Mutating a minibinder against a Novosphingobium DUF3617 family protein

A phenylalanine on a β-strand marks this site on the target, a DUF3617 family protein from Novosphingobium. In the starting model, a 70-residue minibinder laid its helix over that ring and paired its second strand with the target's strand. Every structure and binding effect described here was predicted by computer, and none was measured.

Target sequence: MKSGLLALAALLASTTASAGTPAAPLVTINGSGQGSWEVLCHVASAGGDETIRALGPDRPTLALTSLRRATCNYKNGARGPLTIAIVSTAFACPFTVSADASCETQFKPGAFGSIELRRKP

Starting binder: DELLEERLYEYEFDTEEEAYRAFRREYNRARREYYNDPRYAYETVFLVEELPDGRWRLQIRIRRYRRRRQ

Predicted starting complex, target first:
Amino acid sequence: MKSGLLALAALLASTTASAGTPAAPLVTINGSGQGSWEVLCHVASAGGDETIRALGPDRPTLALTSLRRATCNYKNGARGPLTIAIVSTAFACPFTVSADASCETQFKPGAFGSIELRRKP
Amino acid sequence: DELLEERLYEYEFDTEEEAYRAFRREYNRARREYYNDPRYAYETVFLVEELPDGRWRLQIRIRRYRRRRQ
């Protein structure tokens, strides 16, 4: 409990020290898989729409800094499972996870689909 | 925004092509039906995967929220 508060305090200290540093992402999407995989996000922001993608294994991370919502299409290759982890305090976890669990899920080889990122209240 | 409901749908198909067509149909339907009503916000997840018996499964989860208008 104190350890969680200290970690949160460290994160808060990092965020409070951000006055002269780049803005922290609102959503970070991390992919991890043995084979080729892709996550392609269509991002709606105040400045317009854009498309951004992660490609495993070479570019496994998306950092989204200005968005109202995003729809992300994913496709895993045949070699092994793909784990997608989403880190955000501002956006809801689109996966079914237990309380206090990290927002992540694993996809079988060959799996594909879509996830929606929606901002919390 | 308050979560109002969560619906789960699951479909099975004999082939990947049938599952893909169903995924595209339901994906396009969701964009037409769910994103055009300003009273609500939606969060959708689509998953297509091969089952051990060689059939293909499409799973859809739809969460509906009441949106506060600004």
């Amino acid at each position: 409990m104190k350890s969680g508060l200290l970690a949160l305090a460290a994160l808060l200290a990092s965020t409070t020290a951000s006055a002269g540093t780049p803005a922290a992402p609102l959503v970070t999407i991390n992919g991890s898989g043995q084979g080729s995989w892709e996550v392609l996000c269509h991002v709606a922001s105040a400045g317009g729409d854009e498309t951004i993608r992660a490609l495993g294994p070479d570019r496994p991370t998306l950092a989204l800094t200005s968005l109202r919502r995003a729809t992300c299409n994913y496709k895993n290759g045949a070699r092994g499972p793909l784990t997608i982890a989403i880190v955000s305090t501002a956006f809801a976890c689109p996966f079914t996870v237990s309380a206090d669990a990290s927002c992540e899920t694993q996809f079988k080889p060959g799996a594909f689909g879509s996830i929606e990122l929606r901002r919390k209240p | 925004d308050e979560l109002l409901e969560e619906r789960l749908y699951e479909y099975e198909f004999d082939t990947e092509e049938e599952a893909y067509r169903a995924f595209r149909r339901e994906y396009n339907r969701a964009r037409r039906e769910y994103y055009n009503d300003p009273r609500y916000a939606y969060e959708t997840v689509f998953l297509v995967e091969e089952l051990p018996d060689g059939r293909w499964r499409l799973q859809i989860r739809i969460r509906r929220y009441r949106r506060r208008r600004q």

Each step put a mutation into the working design, the best so far, and compared the two. The first, p.Glu49Gln, was predicted to bind far more weakly. Glu49, on the binder's second strand, had rested against the target's Lys108 and formed a salt bridge with it. Glutamine keeps the shape but drops the charge, and the variant could not be docked reliably, suggesting that the acid mattered.

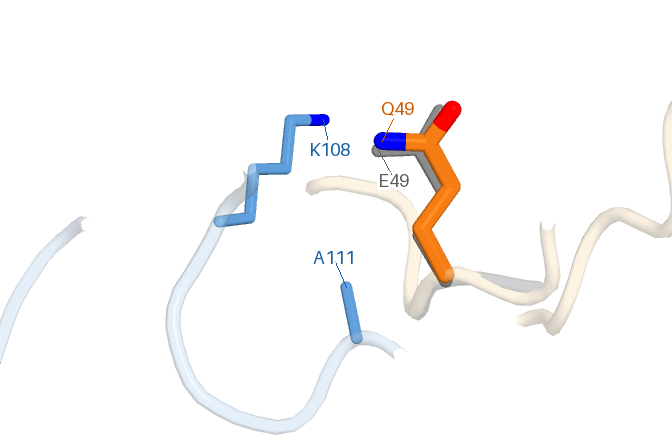
The p.Glu49Gln variant laid onto the earlier pose near target Lys108 and Ala111, with the old side chain gray, the new one orange and target residues blue. These views use one predicted model apiece and draw its polar contacts as dashes; the discussion ignores those that don't recur across predictions.

On the same strand, p.Val45Pro scored far below the working design. Val45 had packed against the target's Pro94, whereas the variant found no convincing placement. Proline lacks a backbone NH and restricts the chain, so it probably distorted the pairing strand.

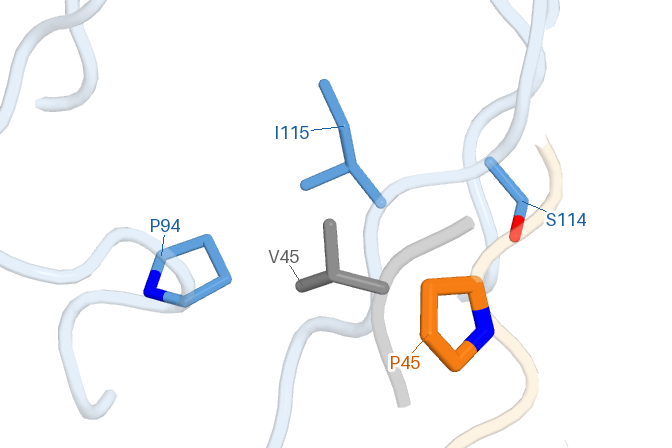
The p.Val45Pro mutation beside target Pro94, Ser114 and Ile115.

The next step, p.Glu43Asp, was predicted to bind more tightly and became the working design. Near the start of the second strand, glutamate had leaned on the target's Pro94; the shorter aspartate lay against Arg118 instead. An acid beside an arginine is plausible chemistry, though no salt bridge appeared to account for the gain.

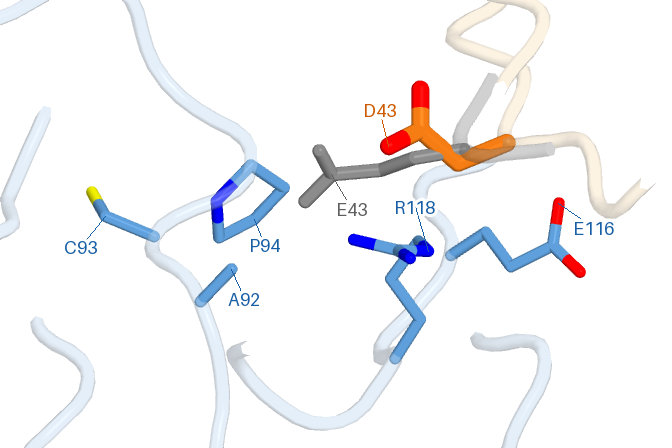
The p.Glu43Asp mutation among target Ala92, Cys93, Pro94, Glu116 and Arg118.

With p.Val48Pro, the design was expected to be a much weaker binder. Val48 had both packed on the target's Phe112 and hydrogen-bonded to it, backbone to backbone. Proline cannot donate such a bond, and disrupted strand pairing may be why the model settled on no dependable arrangement.

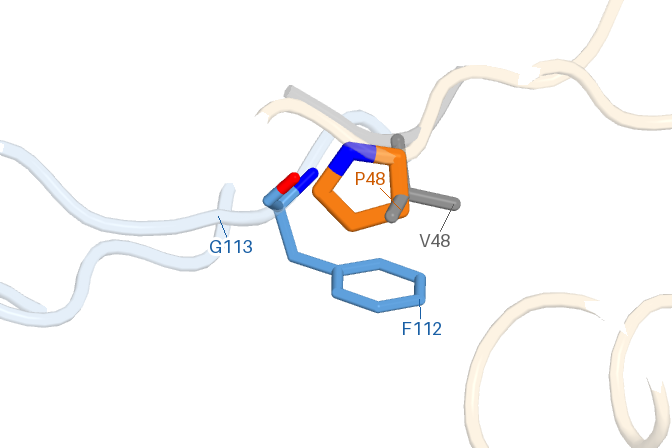
The p.Val48Pro variant laid onto the earlier pose near target Phe112 and Gly113.

In the binder's helix, p.Phe23Ile was predicted to be very harmful. The ring had covered the target's Phe112, Gly113 and Ser114, and with isoleucine the complex became uncertain. Glycine leaves the backbone exposed, offering a flat surface that probably suits a ring better than a shorter, branched side chain.

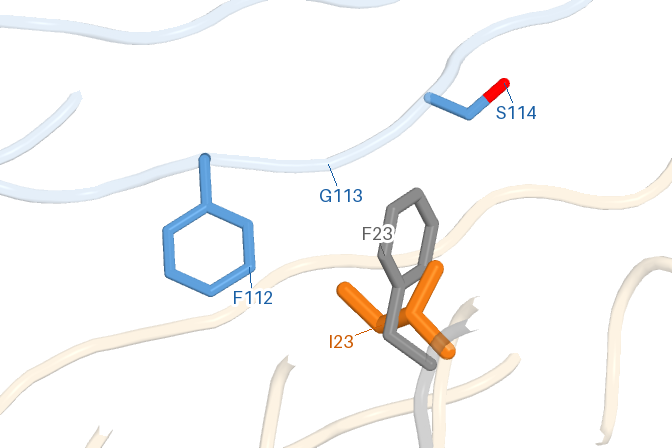
The p.Phe23Ile variant laid onto the earlier pose near target Phe112, Gly113 and Ser114.

Tried again, now alongside Asp43, p.Glu49Gln scored far below the working design, and its position on the target was unresolved. Here Glu49 had touched the target's Lys108 without a salt bridge. That bond alone therefore could not explain both results, although a looser attraction between the charges might.

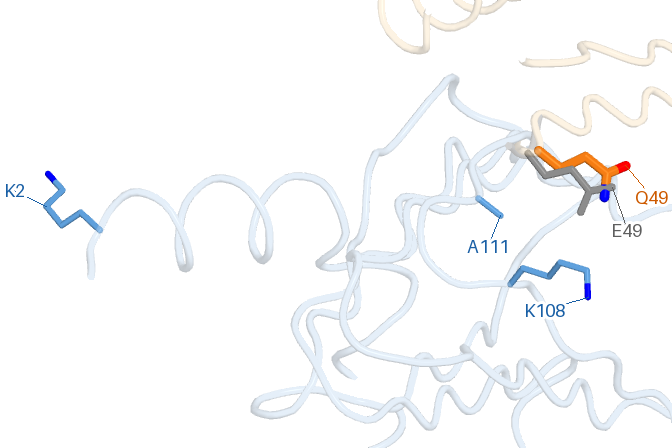
The p.Glu49Gln mutation with target Lys2, Lys108 and Ala111.

On the binder's third strand, p.Trp56Leu was predicted to weaken binding greatly. Trp56 had only grazed the target's Gly110 and Phe112, yet the leucine variant gave no trustworthy complex. Such light contact hardly explains the loss; perhaps the large ring supported the binder's own fold.

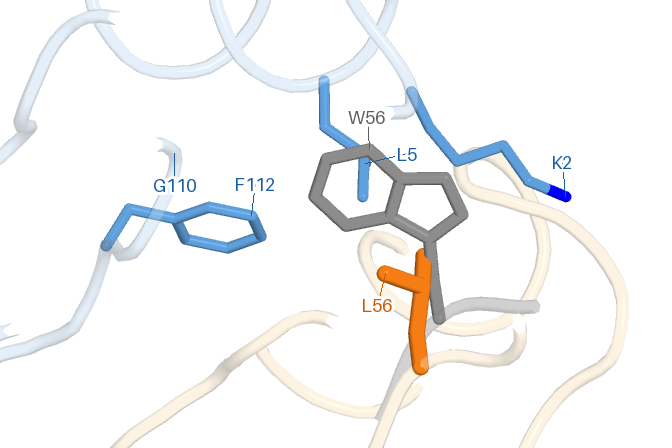
The p.Trp56Leu mutation with target Lys2, Leu5, Gly110 and Phe112.

Further along that strand, p.Arg61Tyr scored below the working design. Arginine had hydrogen-bonded to the backbone of the target's Pro94, while the stiffer tyrosine made no lasting contact. The binder's Asp43 gained a salt bridge to target Arg118, and its Arg63 a hydrogen bond to the target's Cys93 backbone, but these apparently did not compensate.

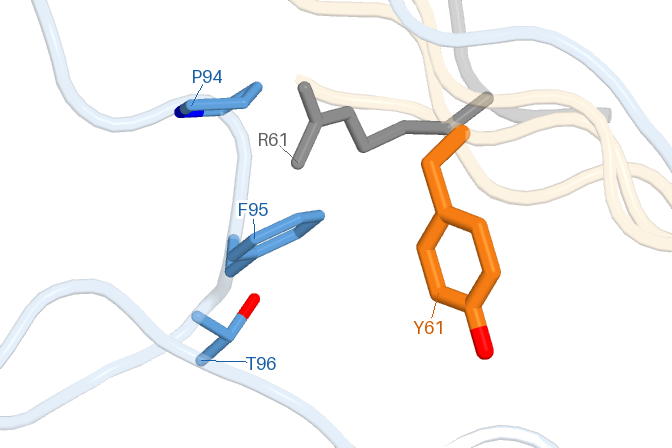
The p.Arg61Tyr mutation near target Pro94, Phe95 and Thr96.

In the binder's tail, p.Arg68Gln was predicted to be harmless but no help, and was not kept. Neither side chain held on to the target, so the charge there seemed to matter little.

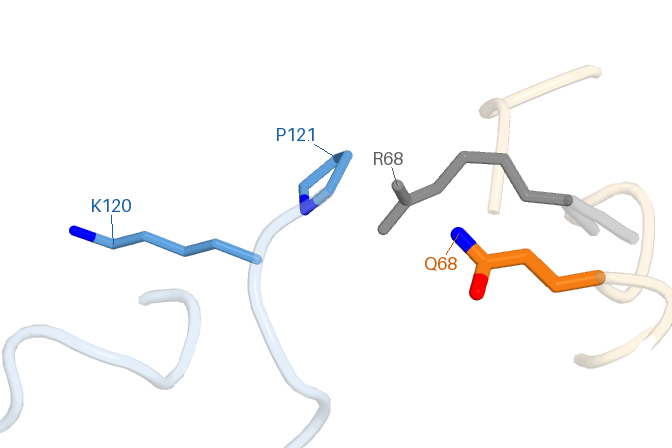
The p.Arg68Gln mutation near target Lys120 and Pro121.

Removing a hydroxyl from the second strand with p.Tyr42Phe gave what was expected to be a weaker binder. Both rings merely brushed the target's Glu116 and Arg118, so the contacts left the decline unexplained.

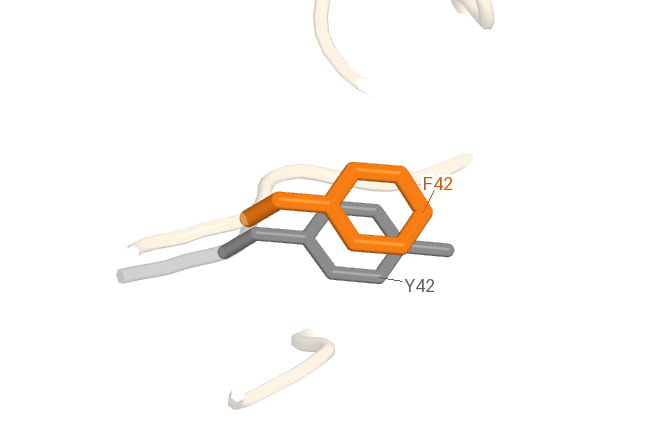
The p.Tyr42Phe mutation, with no target residue close enough to draw.

Midway along the pairing strand, p.Phe46Met scored above the working design and was carried forward with Asp43. Methionine kept the backbone hydrogen bonds to the target's Tyr74 and Ser114 but gave up the ring's packing on Ser114. No new contact explained the gain, though a slimmer, flexible side chain may have let the strands sit together more comfortably.

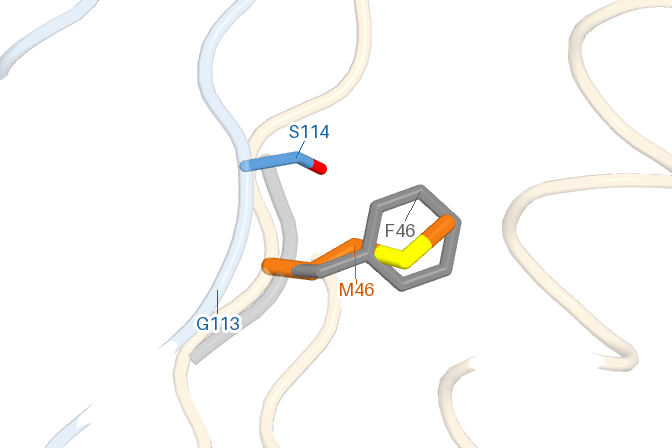
The p.Phe46Met mutation beside target Gly113 and Ser114.

The reversal p.Asp43Glu was predicted to bind about as tightly, so aspartate stayed. Its packing on the target's Arg118 gave way to faint contacts with Cys93, Pro94, Glu116 and Arg118, and the binder's Arg31 lost a hydrogen bond to target Thr71. Aspartate's earlier advantage was thus not seen with Met46 present.

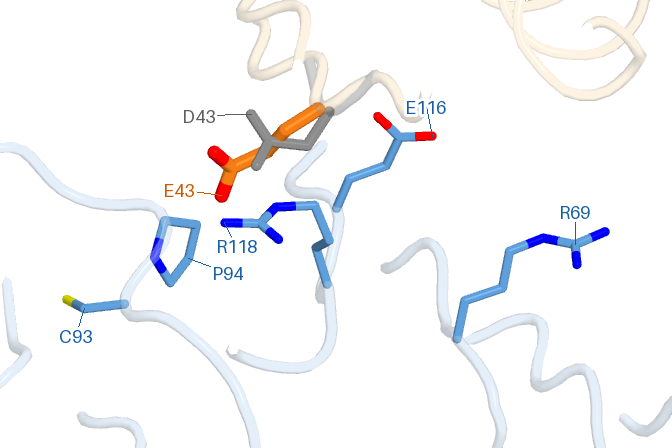
The p.Asp43Glu mutation among target Arg69, Cys93, Pro94, Glu116 and Arg118.

Next, p.Leu47Asp was predicted to be severely harmful. Leu47, on the pairing strand, had nestled against the target's Tyr74 and Phe107, and the variant had no well-defined binding mode. Burying a charge against those rings would probably cost hydration while sacrificing hydrophobic packing.

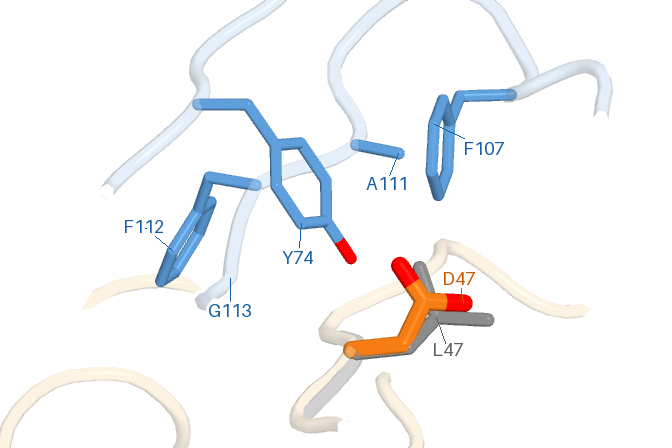
The p.Leu47Asp variant laid onto the earlier pose near target Tyr74, Phe107 and Phe112.

The longer acid, p.Leu47Glu, also scored far below the working design. Leucine's contacts with the target's Tyr74 and Phe107 again gave way to an uncertain complex. Extra reach made no difference, which pointed to charge as the likelier problem.

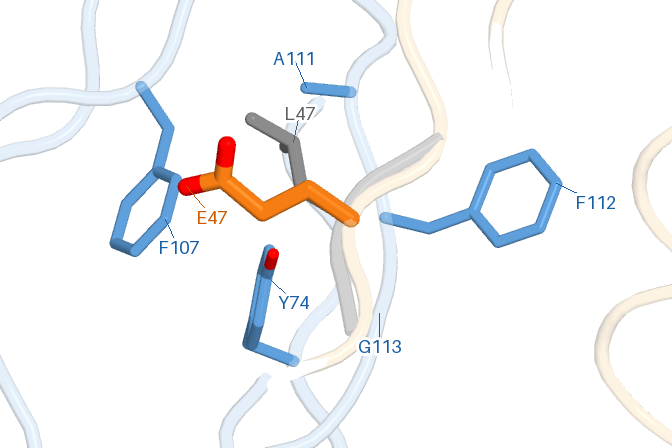
The p.Leu47Glu variant laid onto the earlier pose near target Tyr74, Phe107 and Phe112.

Back in the helix, p.Phe23Leu was expected to be a far weaker binder. Like isoleucine, leucine yielded no credible docking in place of the ring's packing across target Phe112, Gly113 and Ser114. Hydrophobicity alone seemed insufficient; the ring's breadth and flatness probably counted.

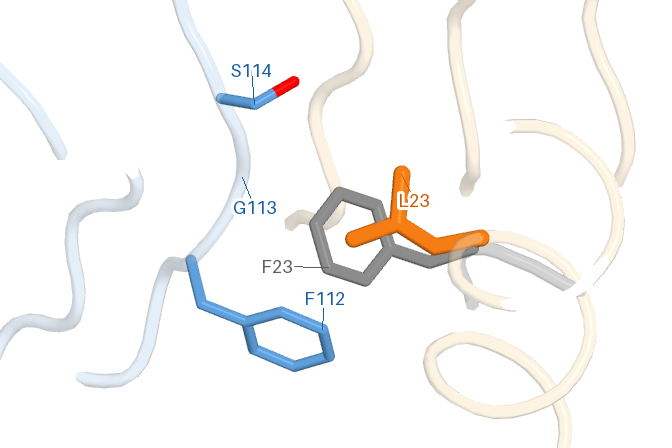
The p.Phe23Leu variant laid onto the earlier pose near target Phe112, Gly113 and Ser114.

With p.Asp43Gln, the binder was predicted to bind more tightly, and the mutation was kept. Where aspartate had packed only on the target's Arg118, glutamine lay against Pro94, Glu116 and Arg118 and hydrogen-bonded to the backbones of Ala92 and Glu116. Its amide can donate hydrogen bonds, which neither charged acid could, and that may explain the advantage. Elsewhere, the binder's Asp1 gained packing on target Pro121, and its Arg63 bonded to the target's Cys93 and Phe95 backbones, while its Arg61 released Pro94.

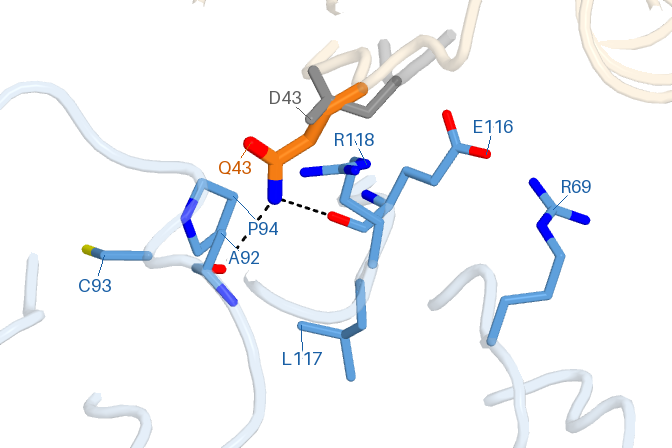
The p.Asp43Gln mutation among target Ala92, Pro94, Glu116 and Arg118.

That design was the best overall. It differed from the start only by p.Glu43Gln and p.Phe46Met, yet scored far above it, with a confidently modelled interface.

Final binder: DELLEERLYEYEFDTEEEAYRAFRREYNRARREYYNDPRYAYQTVMLVEELPDGRWRLQIRIRRYRRRRQ

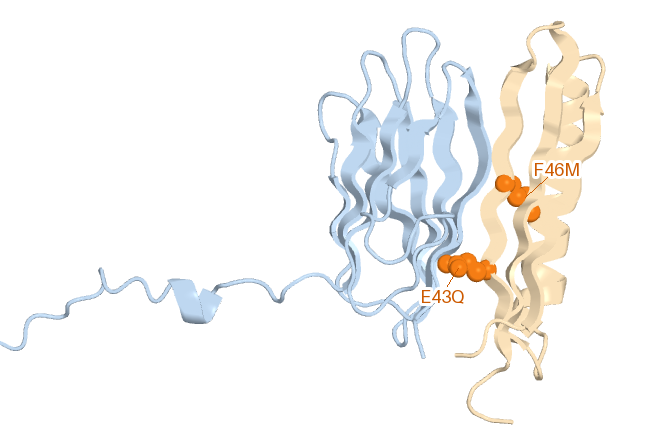
The final complex, with the target pale blue, the binder pale orange and the side chains changed from the start, Gln43 and Met46, as orange spheres.

The predictions favored a binder that paired its residues 44, 46 and 48 with the target's Glu116, Ser114 and Phe112, with no proline at 45 or 48. Along that strand they favored glutamine at 43 to reach the target's backbone, methionine over phenylalanine at 46, hydrophobic leucine rather than an acid at 47 facing target Phe107, and glutamate over its amide at 49 beside target Lys108. In the helix, they called for an aromatic ring at 23 over the target's Phe112 to Ser114, and rejected branched aliphatic replacements. They also favored keeping the binder's Tyr42 and Trp56, despite their slight contacts, and disfavored tyrosine at 61, while position 68 tolerated the loss of its charge.